The target is (d)CMP kinase.

Target sequence: MNILIDGVDASGKSTVAHKLSDKLNMLEVRGSSFELADCTNEELYKHFTKVANLDNAIIQRGIYSNRTYATLYQDYAILSHEQRTTIEDKFKDNTVVIYLTAPEETIINRLEERGDDYVTTDKVSSILGLYKTVMTDAISNSVAVLTYDTSKLSSDEIVEDIIKVIQEPEEHLSDE

Starting binder sequence: QLSRNSPEYQQGVRNRVLRRGERSVKAVEDGDKSVSDLDIRLLIFVEPDPERLERYKRALASLQ

Structure prediction before any mutation:
């Protein structure tokens, strides 16, 4: 089983990934980055197919980060709808997606304090809106998505809830 | 204990994701507005029972 952690910059992905890796004995992997912007479609699809076929991995950024930024920027490599849904079909068998988000003003303040994502500050509203659309589409395709607001929960609370979901027995739960 | 790669384990994880969505619906009904609407949308997309579906839609509407 894999865990895919996706969300806007400064949403807390790295912190959650490191804590989960330590607690679950899983391997951290970078699943996507801006370096993929210059890939051909075939290279991009090969890459995300390989990532989806990993085992015991905590993957930071994936097809959802790619779709968000490829929608926002021109000349950015993107998967077709069929390629994306094929990858998501594999996720239904082997992946839980963690969507980390926060309010726009929280993300802007974190980015300004870091000083290293200066260029993306004026696009935070657009990126959050695109992520919301992208993740809603994933949910409509039956991908298992857990959503967290990192302004309202600590990284420890988020990690504890994720572990509870992926390891907790369901023997005594009822739909009632 | 099931293998993490077994279909039964993966179905169990999906069921627990939905269960967390049910707890989120209850929290919204109790007045918690900090819950993500995506947790409720997970349930809406898969719920076959009309009464539960209507309950989830009411909870979603209260967040908007």
């Amino acid at each position: 089983m894999n865990i895919l952690i996706d969300g806007v910059d400064a949403s807390g992905k790295s912190t959650v990934a490191h804590k989960l890796s330590d607690k679950l004995n899983m391997l951290e992997v970078r699943g996507s980055s801006f370096e993929l912007a210059d890939c051909t479609n075939e290279e991009l699809y090969k890459h995300f197919t390989k990532v989806a076929n990993l085992d015991n991995a905590i993957i930071q950024r994936g097809i959802y980060s790619n779709r968000t930024y490829a929608t926002l920027y021109q000349d950015y490599a993107i998967l077709s709808h069929e390629q994306r849904t094929t990858i998501e079909d594999k996720f239904k068998d082997n992946t839980v997606v963690i969507y980390l988000t926060a309010p726009e003003e929280t993300i802007i303040n974190r980015l300004e304090e870091r000083g290293d994502d200066y260029v993306t500050t004026d696009k935070v509203s657009s990126i959050l809106g695109l992520y919301k659309t992208v993740m809603t589409d994933a949910i409509s395709n039956s991908v298992a998505v857990l959503t967290y607001d990192t302004s309202k929960l600590s990284s420890d609370e988020i990690v504890e809830d994720i572990i509870k979901v992926i390891q907790e027995p369901e023997e005594h739960l009822s739909d009632e | 204990q099931l293998s993490r790669n077994s279909p039964e384990y993966q179905q169990g994880v999906r069921n627990r994701v939905l269960r967390r969505g049910e707890r989120s619906v209850k929290a919204v009904e109790d007045g918690d507005k900090s819950v993500s609407d995506l947790d409720i949308r997970l349930l809406i997309f898969v719920e076959p029972d009309p009464e539960r579906l209507e309950r989830y839609k009411r909870a979603l509407a209260s967040l908007q």

Every structure and outcome here is computed, not measured in an experiment.

Problem: In the first round, does mutating the binder's Tyr9 to His, Val13 to Ile and Leu42 to Met destabilize the complex?

Solution: Yes, predicted association is less stable. In the first helix, Ile13 adds packing against target Val96, but His9 loses tyrosine's hydrogen bond to the target's Ile166 backbone. Met42, in the second helix, still meets target Ile139. The binder also shifts, obscuring the cause. The starting design remains the parent sequence.

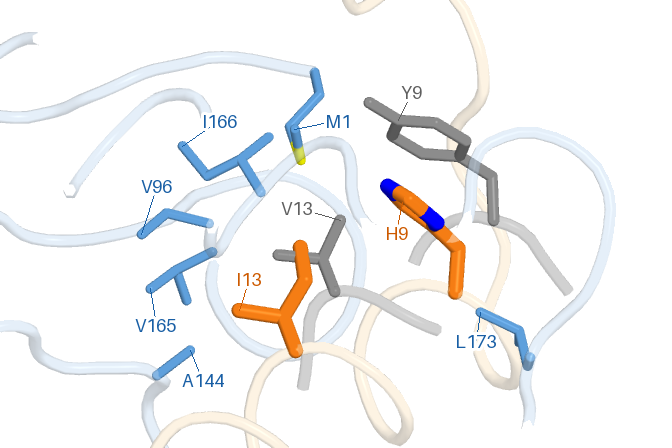
Val13 to Ile and Tyr9 to His near target Met1, Val96 and Ile166, with old side chains gray, new ones orange and target residues blue. Dashes in these pictures mark polar contacts in a single prediction; some don't hold up in repeat predictions, and the text doesn't count them.

Problem: Should Arg16 to Lys, Arg19 to Leu and Arg20 to Tyr leave binding intact?

Solution: No, predicted binding is far worse, with no reliable placement of the binder. The parent's Arg16 and Arg20, on the first helix, hydrogen-bond to target backbone and pair with target Glu170 and Asp161, respectively. Losing these interactions together may explain the drop.

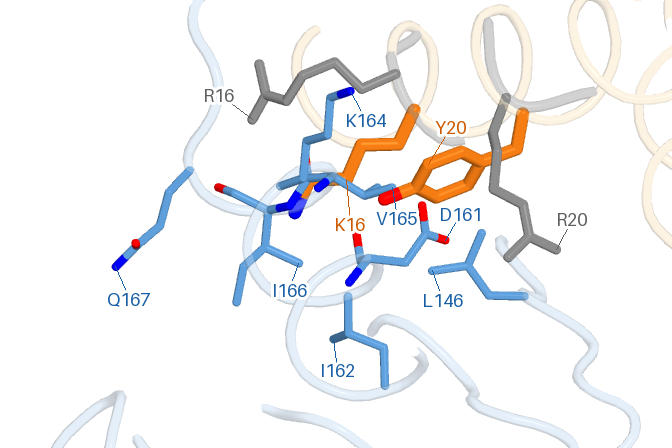
Arg16 to Lys and Arg20 to Tyr, overlaid on the parent's pose, near target Asp161 and Val165.

Problem: How do Leu38 to Ala and Leu42 to Asn change engagement with the target?

Solution: Predicted engagement weakens, and the binder's position becomes uncertain. Both second-helix leucines cover target Ile139, with Leu38 also reaching target Tyr99 and Thr136. Smaller or polar replacements probably cover this patch poorly.

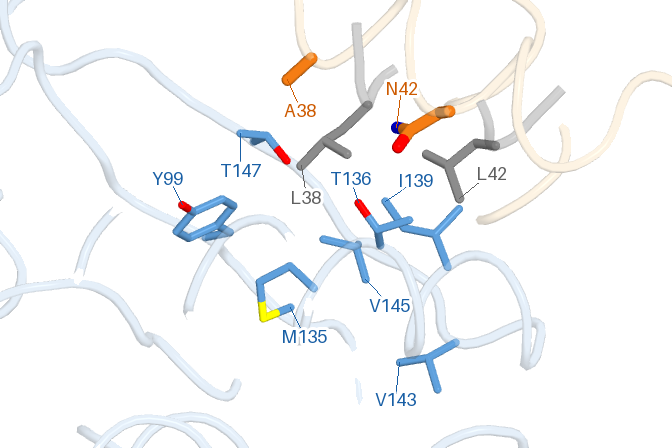
Leu38 to Ala and Leu42 to Asn near target Tyr99 and Ile139.

Problem: Do Arg14 to Gln and Asp39 to Asn make the binder stickier?

Solution: No, it is predicted to be far less sticky, with no dependable pose. Arg14, in the first helix, hydrogen-bonds to the target's Lys92 backbone, which shorter glutamine may not reach. Asp39 only grazes target Thr147, but neither mutation is tested alone.

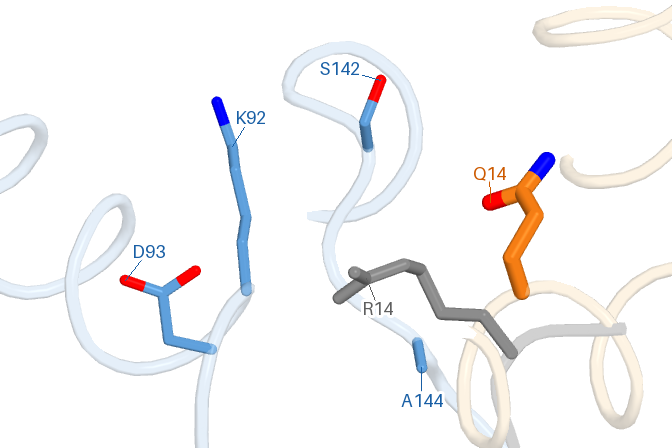
Arg14 to Gln, overlaid on the parent's pose, near target Lys92 and Ser142.

Problem: Do Gln10 to Ile and Arg41 to Trp do anything to binding?

Solution: Yes, they greatly strengthen predicted binding. Ile10 keeps glutamine's contacts from the first helix and adds target Lys92 and Thr95. On the second helix, Arg41 hardly reaches target Ile139, whereas Trp41 spreads across it and target Tyr99, Lys132, Thr136 and Thr147. Burying more nonpolar surface plausibly helps, though the pose shifts and the contributions are inseparable. Both mutations enter the parent sequence.

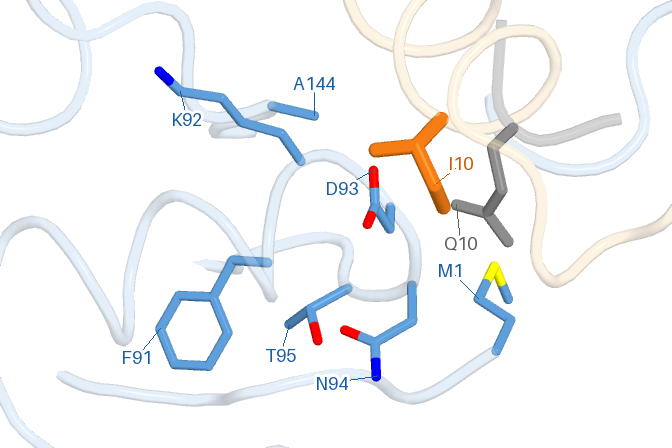
Gln10 to Ile beside target Met1 and Lys92 through Thr95.

Problem: Could Tyr9 to Ala, Gln11 to Met and Arg20 to Lys cost the binder some grip?

Solution: Yes, the modelled grip loosens greatly. Ala9 gives up tyrosine's contacts with target Met1 and Ile166, Lys20 loses the salt bridge to target Asp161, and Met11 finds no lasting partner. The first helix seems to lose support without compensation.

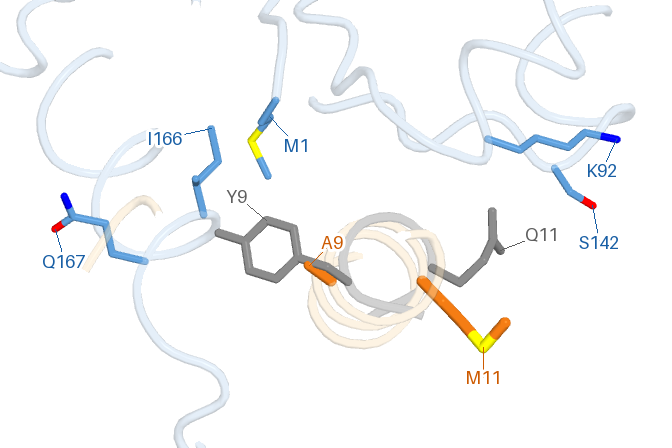
Tyr9 to Ala and Gln11 to Met near target Met1, Ser142 and Ile166.

Problem: Does Leu42 to Ala make the association less stable?

Solution: No, predicted association becomes more stable. Alanine relinquishes most of leucine's contact with target Ile139, but the binder shifts, letting its Arg14 and Arg20 regain hydrogen bonds to target Lys92 and Tyr148. A small neighbor for Trp41 may allow better seating. Ala42 joins the parent sequence.

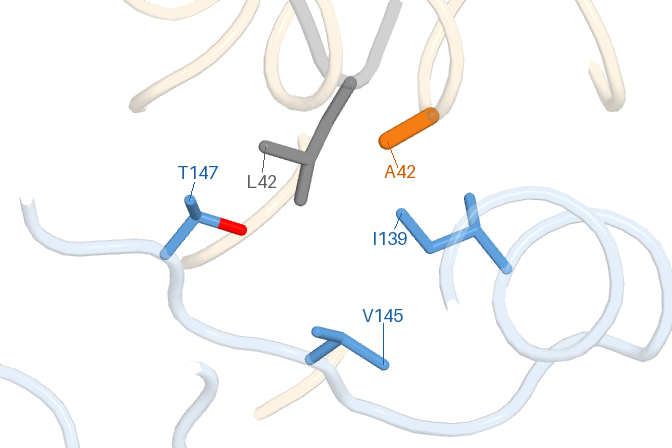
Leu42 to Ala near target Ile139 and Thr147.

Problem: Should Arg4 to Lys, Arg16 to Gln and Arg20 to Glu preserve binding or change it?

Solution: They change predicted binding much for the worse, leaving no credible pose. The parent's Arg4, in the opening loop, contacts target Met1, while Arg16 bonds to target backbone around Val165. Glu20 would put a negative charge by target Asp161, so repulsion may contribute.

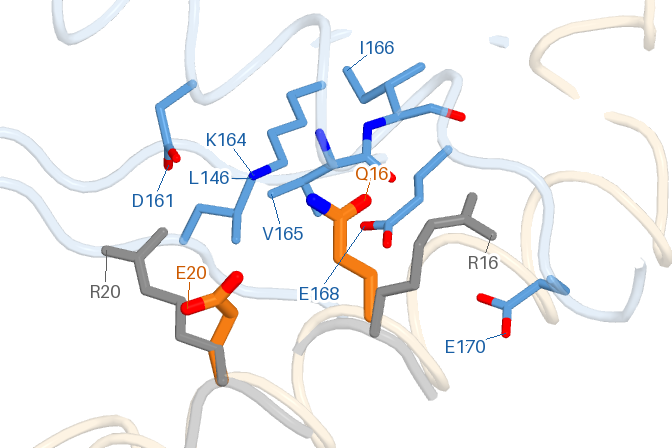
Arg16 to Gln and Arg20 to Glu, overlaid on the parent's pose, near target Asp161 and Glu168.

Problem: What do Arg4 to Trp, Val13 to Thr and Ala42 to Lys do to engagement?

Solution: Predicted engagement weakens sharply, and the binder cannot be placed reliably. Threonine brings a hydroxyl to where valine meets nonpolar target Val96, and lysine brings bulk and charge near target Ile139. Either could hurt, as could replacing Arg4 beside target Met1.

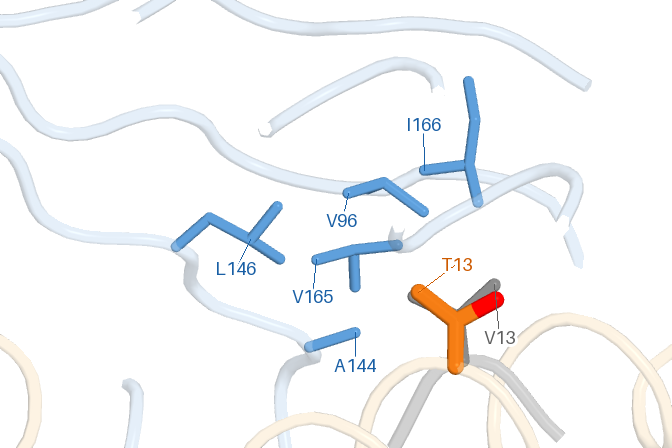
Val13 to Thr near target Val96, Leu146 and Ile166.

Problem: Is the binder stickier with Val17 to Ala?

Solution: No, it is predicted to be less sticky. Valine, on the first helix, rests against Leu146 in a target strand, which alanine only brushes. The binder's Arg4 and Arg14 also lose hydrogen bonds, suggesting that this hydrophobic contact helps position the helix.

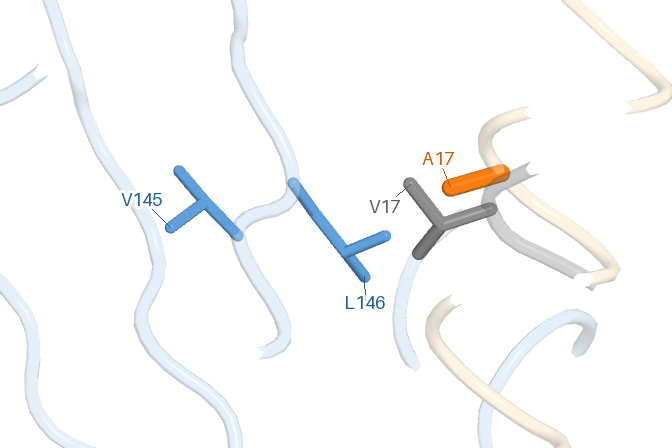
Val17 to Ala beside target Val145 and Leu146.

Problem: Does Asp37 to Asn affect binding at all?

Solution: Yes, it weakens predicted binding. Aspartate, early in the second helix, forms a salt bridge with target Lys132. Asparagine is similar in size but neutral and scarcely reaches the lysine, so the charge probably matters.

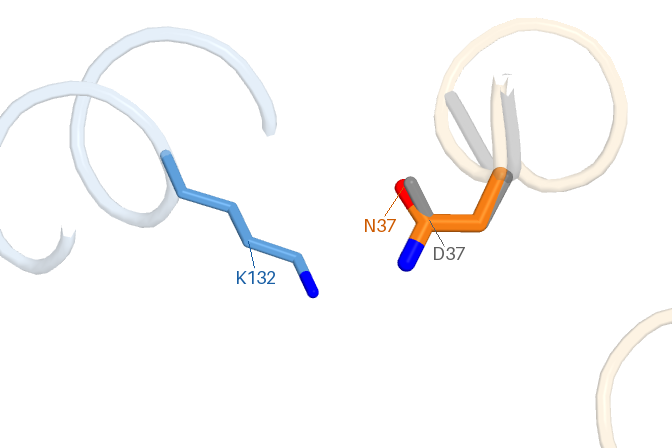
Asp37 to Asn beside target Lys132.

Problem: Could Arg20 to Val and Leu38 to Asp loosen the grip?

Solution: Yes, the predicted grip is far looser. Val20 loses arginine's bonds to target Thr147, Tyr148 and Asp161. Asp38 gains a salt bridge to target Lys132 but abandons leucine's packing on target Tyr99 and Thr136. Charge beside nonpolar target Ile139 may also be costly.

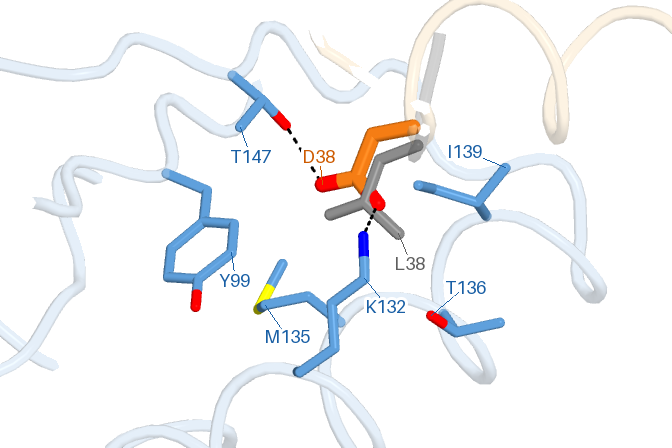
Leu38 to Asp near target Tyr99, Lys132 and Ile139.

Problem: Does Arg19 to Tyr destabilize the association?

Solution: Yes, the modelled association is less stable. This first-helix arginine pairs with target Glu170, whereas tyrosine makes no persistent contact. The binder also moves, and its Arg14 loses the bond to target Lys92, so the salt bridge may not be the whole explanation.

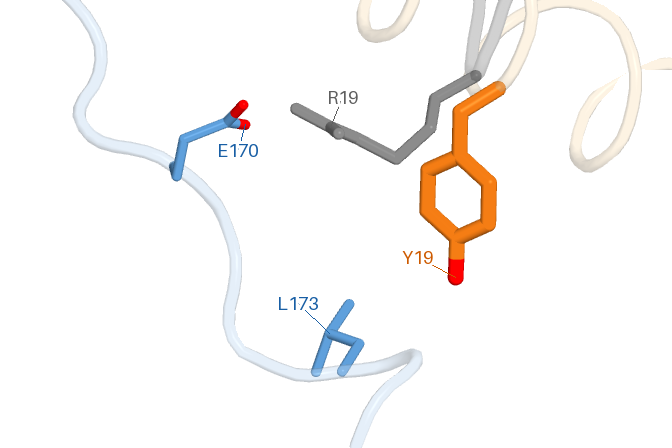
Arg19 to Tyr near target Glu170 and Leu173.

Problem: Should Tyr9 to Trp and Ser34 to Asn leave binding intact?

Solution: Yes, predicted binding is about the same. Trp9 retains the hydrogen bond to target Ile166 and adds packing on target Val96, while Asn34, in a loop, still bonds to target Lys152. The binder's Ile10 loses target Met1, perhaps offsetting the gains. The parent sequence stays unchanged.

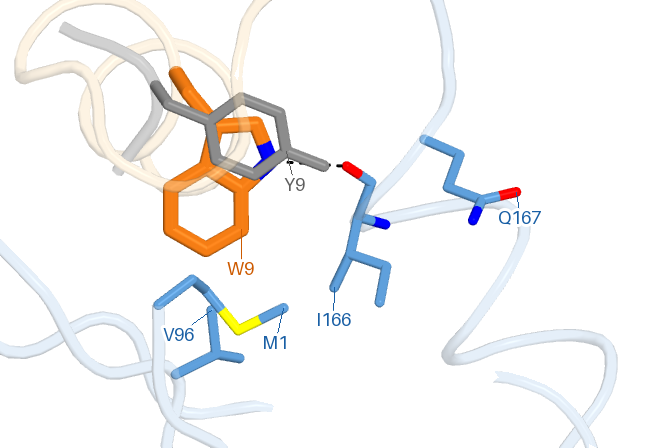
Tyr9 to Trp near target Met1, Val96 and Ile166.

Problem: How do Ile10 to Gln, Gly12 to Pro and Arg19 to Asn alter engagement?

Solution: Predicted engagement is much weaker. Gln10 lacks isoleucine's packing on target Met1, Lys92 and Thr95, and Asn19 loses target Glu170. Pro12, like glycine, hardly contacts the target, but may distort the first helix because it cannot donate a backbone hydrogen bond.

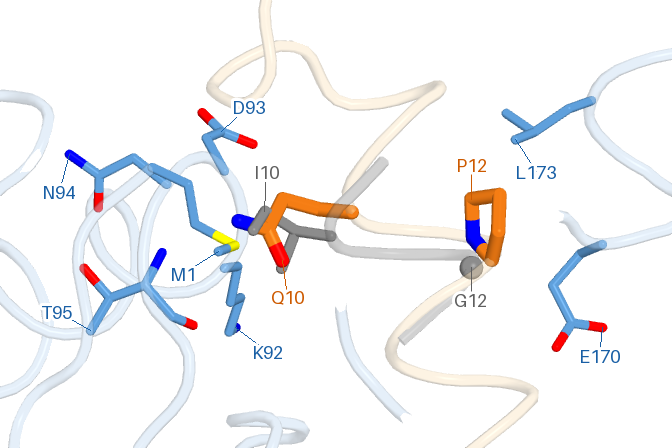
Ile10 to Gln and Gly12 to Pro near target Lys92, Thr95 and Glu170.

Problem: Do Asn5 to Gly, Leu38 to Ala and Arg58 to Lys make a stickier binder?

Solution: No, it is predicted to be much less sticky. Ala38 vacates the target's Tyr99, Thr136 and Ile139 patch, Gly5 drops the opening loop's hydrogen bonds to target Met1 and Asp55, and the pose shifts. Position 58, in the third helix, has no stable partner either way. Leu38 is a plausible but unisolated cause.

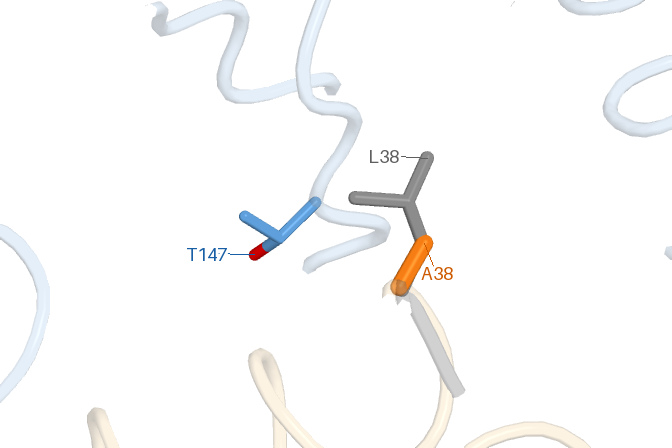
Leu38 to Ala near target Thr147, with the parent overlaid on the new pose.

Problem: Do Asn5 to Tyr, Arg16 to Lys and Arg20 to Gln have any effect on binding?

Solution: Not really, they are predicted to be neutral. Tyr5 and Gln20 lose their predecessors' contacts, but Lys16 still bonds to the backbone of target Val165 and Glu168. New packing by the binder's Leu2 and Val13 may compensate. Arg20 thus appears replaceable in some combinations, though the parent sequence is retained.

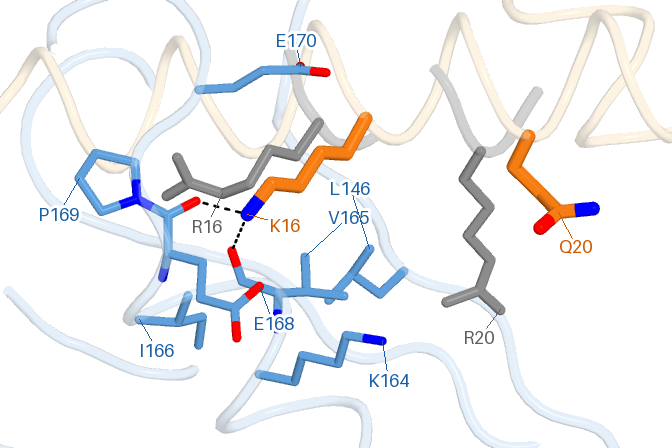
Arg16 to Lys and Arg20 to Gln near target Leu146, Val165 and Glu168.

Problem: Could Tyr9 to Phe cost the binder any grip?

Solution: No, the predicted grip stays about as before. Phenylalanine loses the hydrogen bond to target Ile166 but packs against it and target Met1, suggesting that the hydroxyl is dispensable. The parent sequence keeps tyrosine.

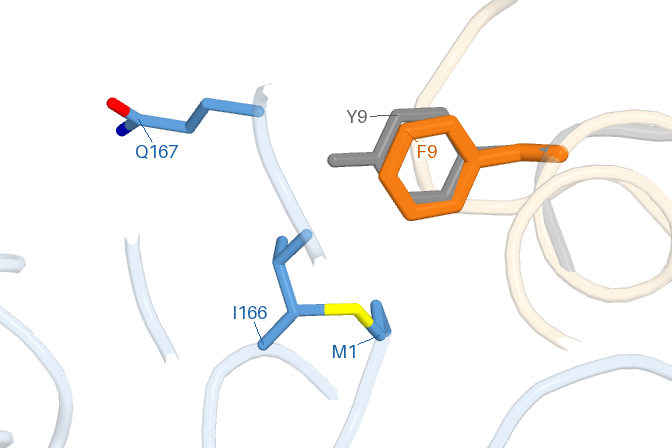
Tyr9 to Phe near target Met1 and Ile166.

Problem: Do Asn5 to Ser, Tyr9 to Leu and Arg19 to Glu make the association less stable?

Solution: No, predicted association becomes more stable. Leu9 keeps contact with target Met1, although Ser5 loses asparagine's hydrogen bonds and Glu19 loses the salt bridge to target Glu170. Meanwhile the binder's Val13 gains target Ala144 and Leu146, and its Trp41 gains target Thr136. Better packing may outweigh the lost polar contacts. All three mutations are carried forward.

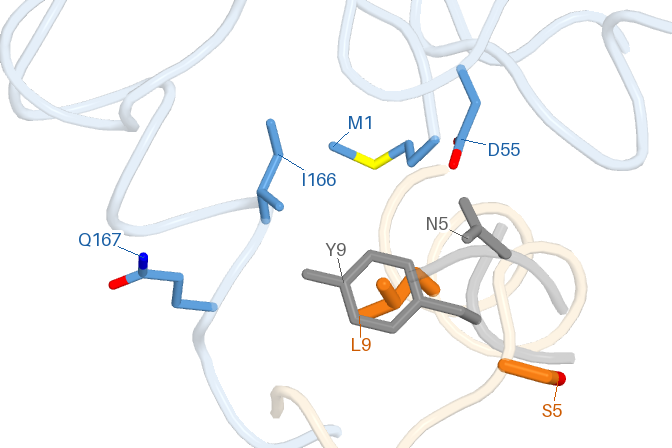
Tyr9 to Leu and Asn5 to Ser near target Met1, Asp55 and Ile166.

This design, with Ser5, Leu9, Ile10, Glu19, Trp41 and Ala42, is the best overall and is predicted to bind far better than the start.

Final binder sequence: QLSRSSPELIQGVRNRVLERGERSVKAVEDGDKSVSDLDIWALIFVEPDPERLERYKRALASLQ

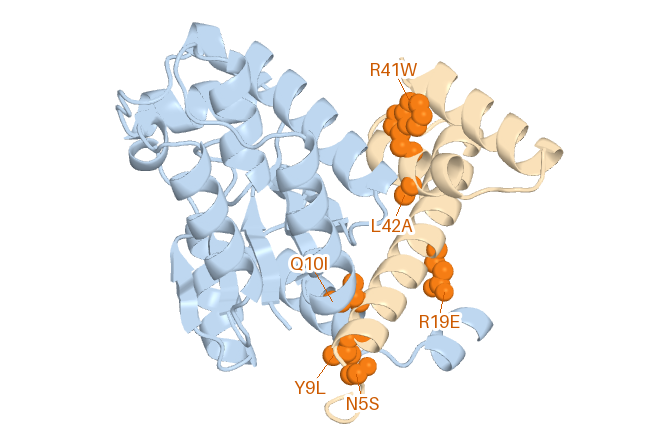
The final complex, with the target pale blue, the binder pale orange and side chains that differ from the start as orange spheres.

The predictions favor nonpolar packing from two binder helices. On the first, Ile10 lies along target Lys92 to Thr95, while Val13 and Val17 cover the surface around target Val96 and Leu146. Position 9, by target Met1, accommodates leucine or a large aromatic residue. On the second, Leu38, Trp41 and Phe45 cover the region of target Thr136 and Ile139, with a small alanine preferred at 42.

Around this packing, the predictions favor a negative charge at binder position 37 for target Lys132, arginine at 14 for the target's Lys92 backbone, and a long basic side chain at 16 near target Val165. Arg20, facing target Asp161, is usually worth keeping, whereas positions 5 and 19 can forgo their polar contacts. Avoid alanine at 17 and tyrosine at 19. On the less direct evidence of combined mutations, also avoid small or charged residues at 38, acid at 20 and proline within the first helix.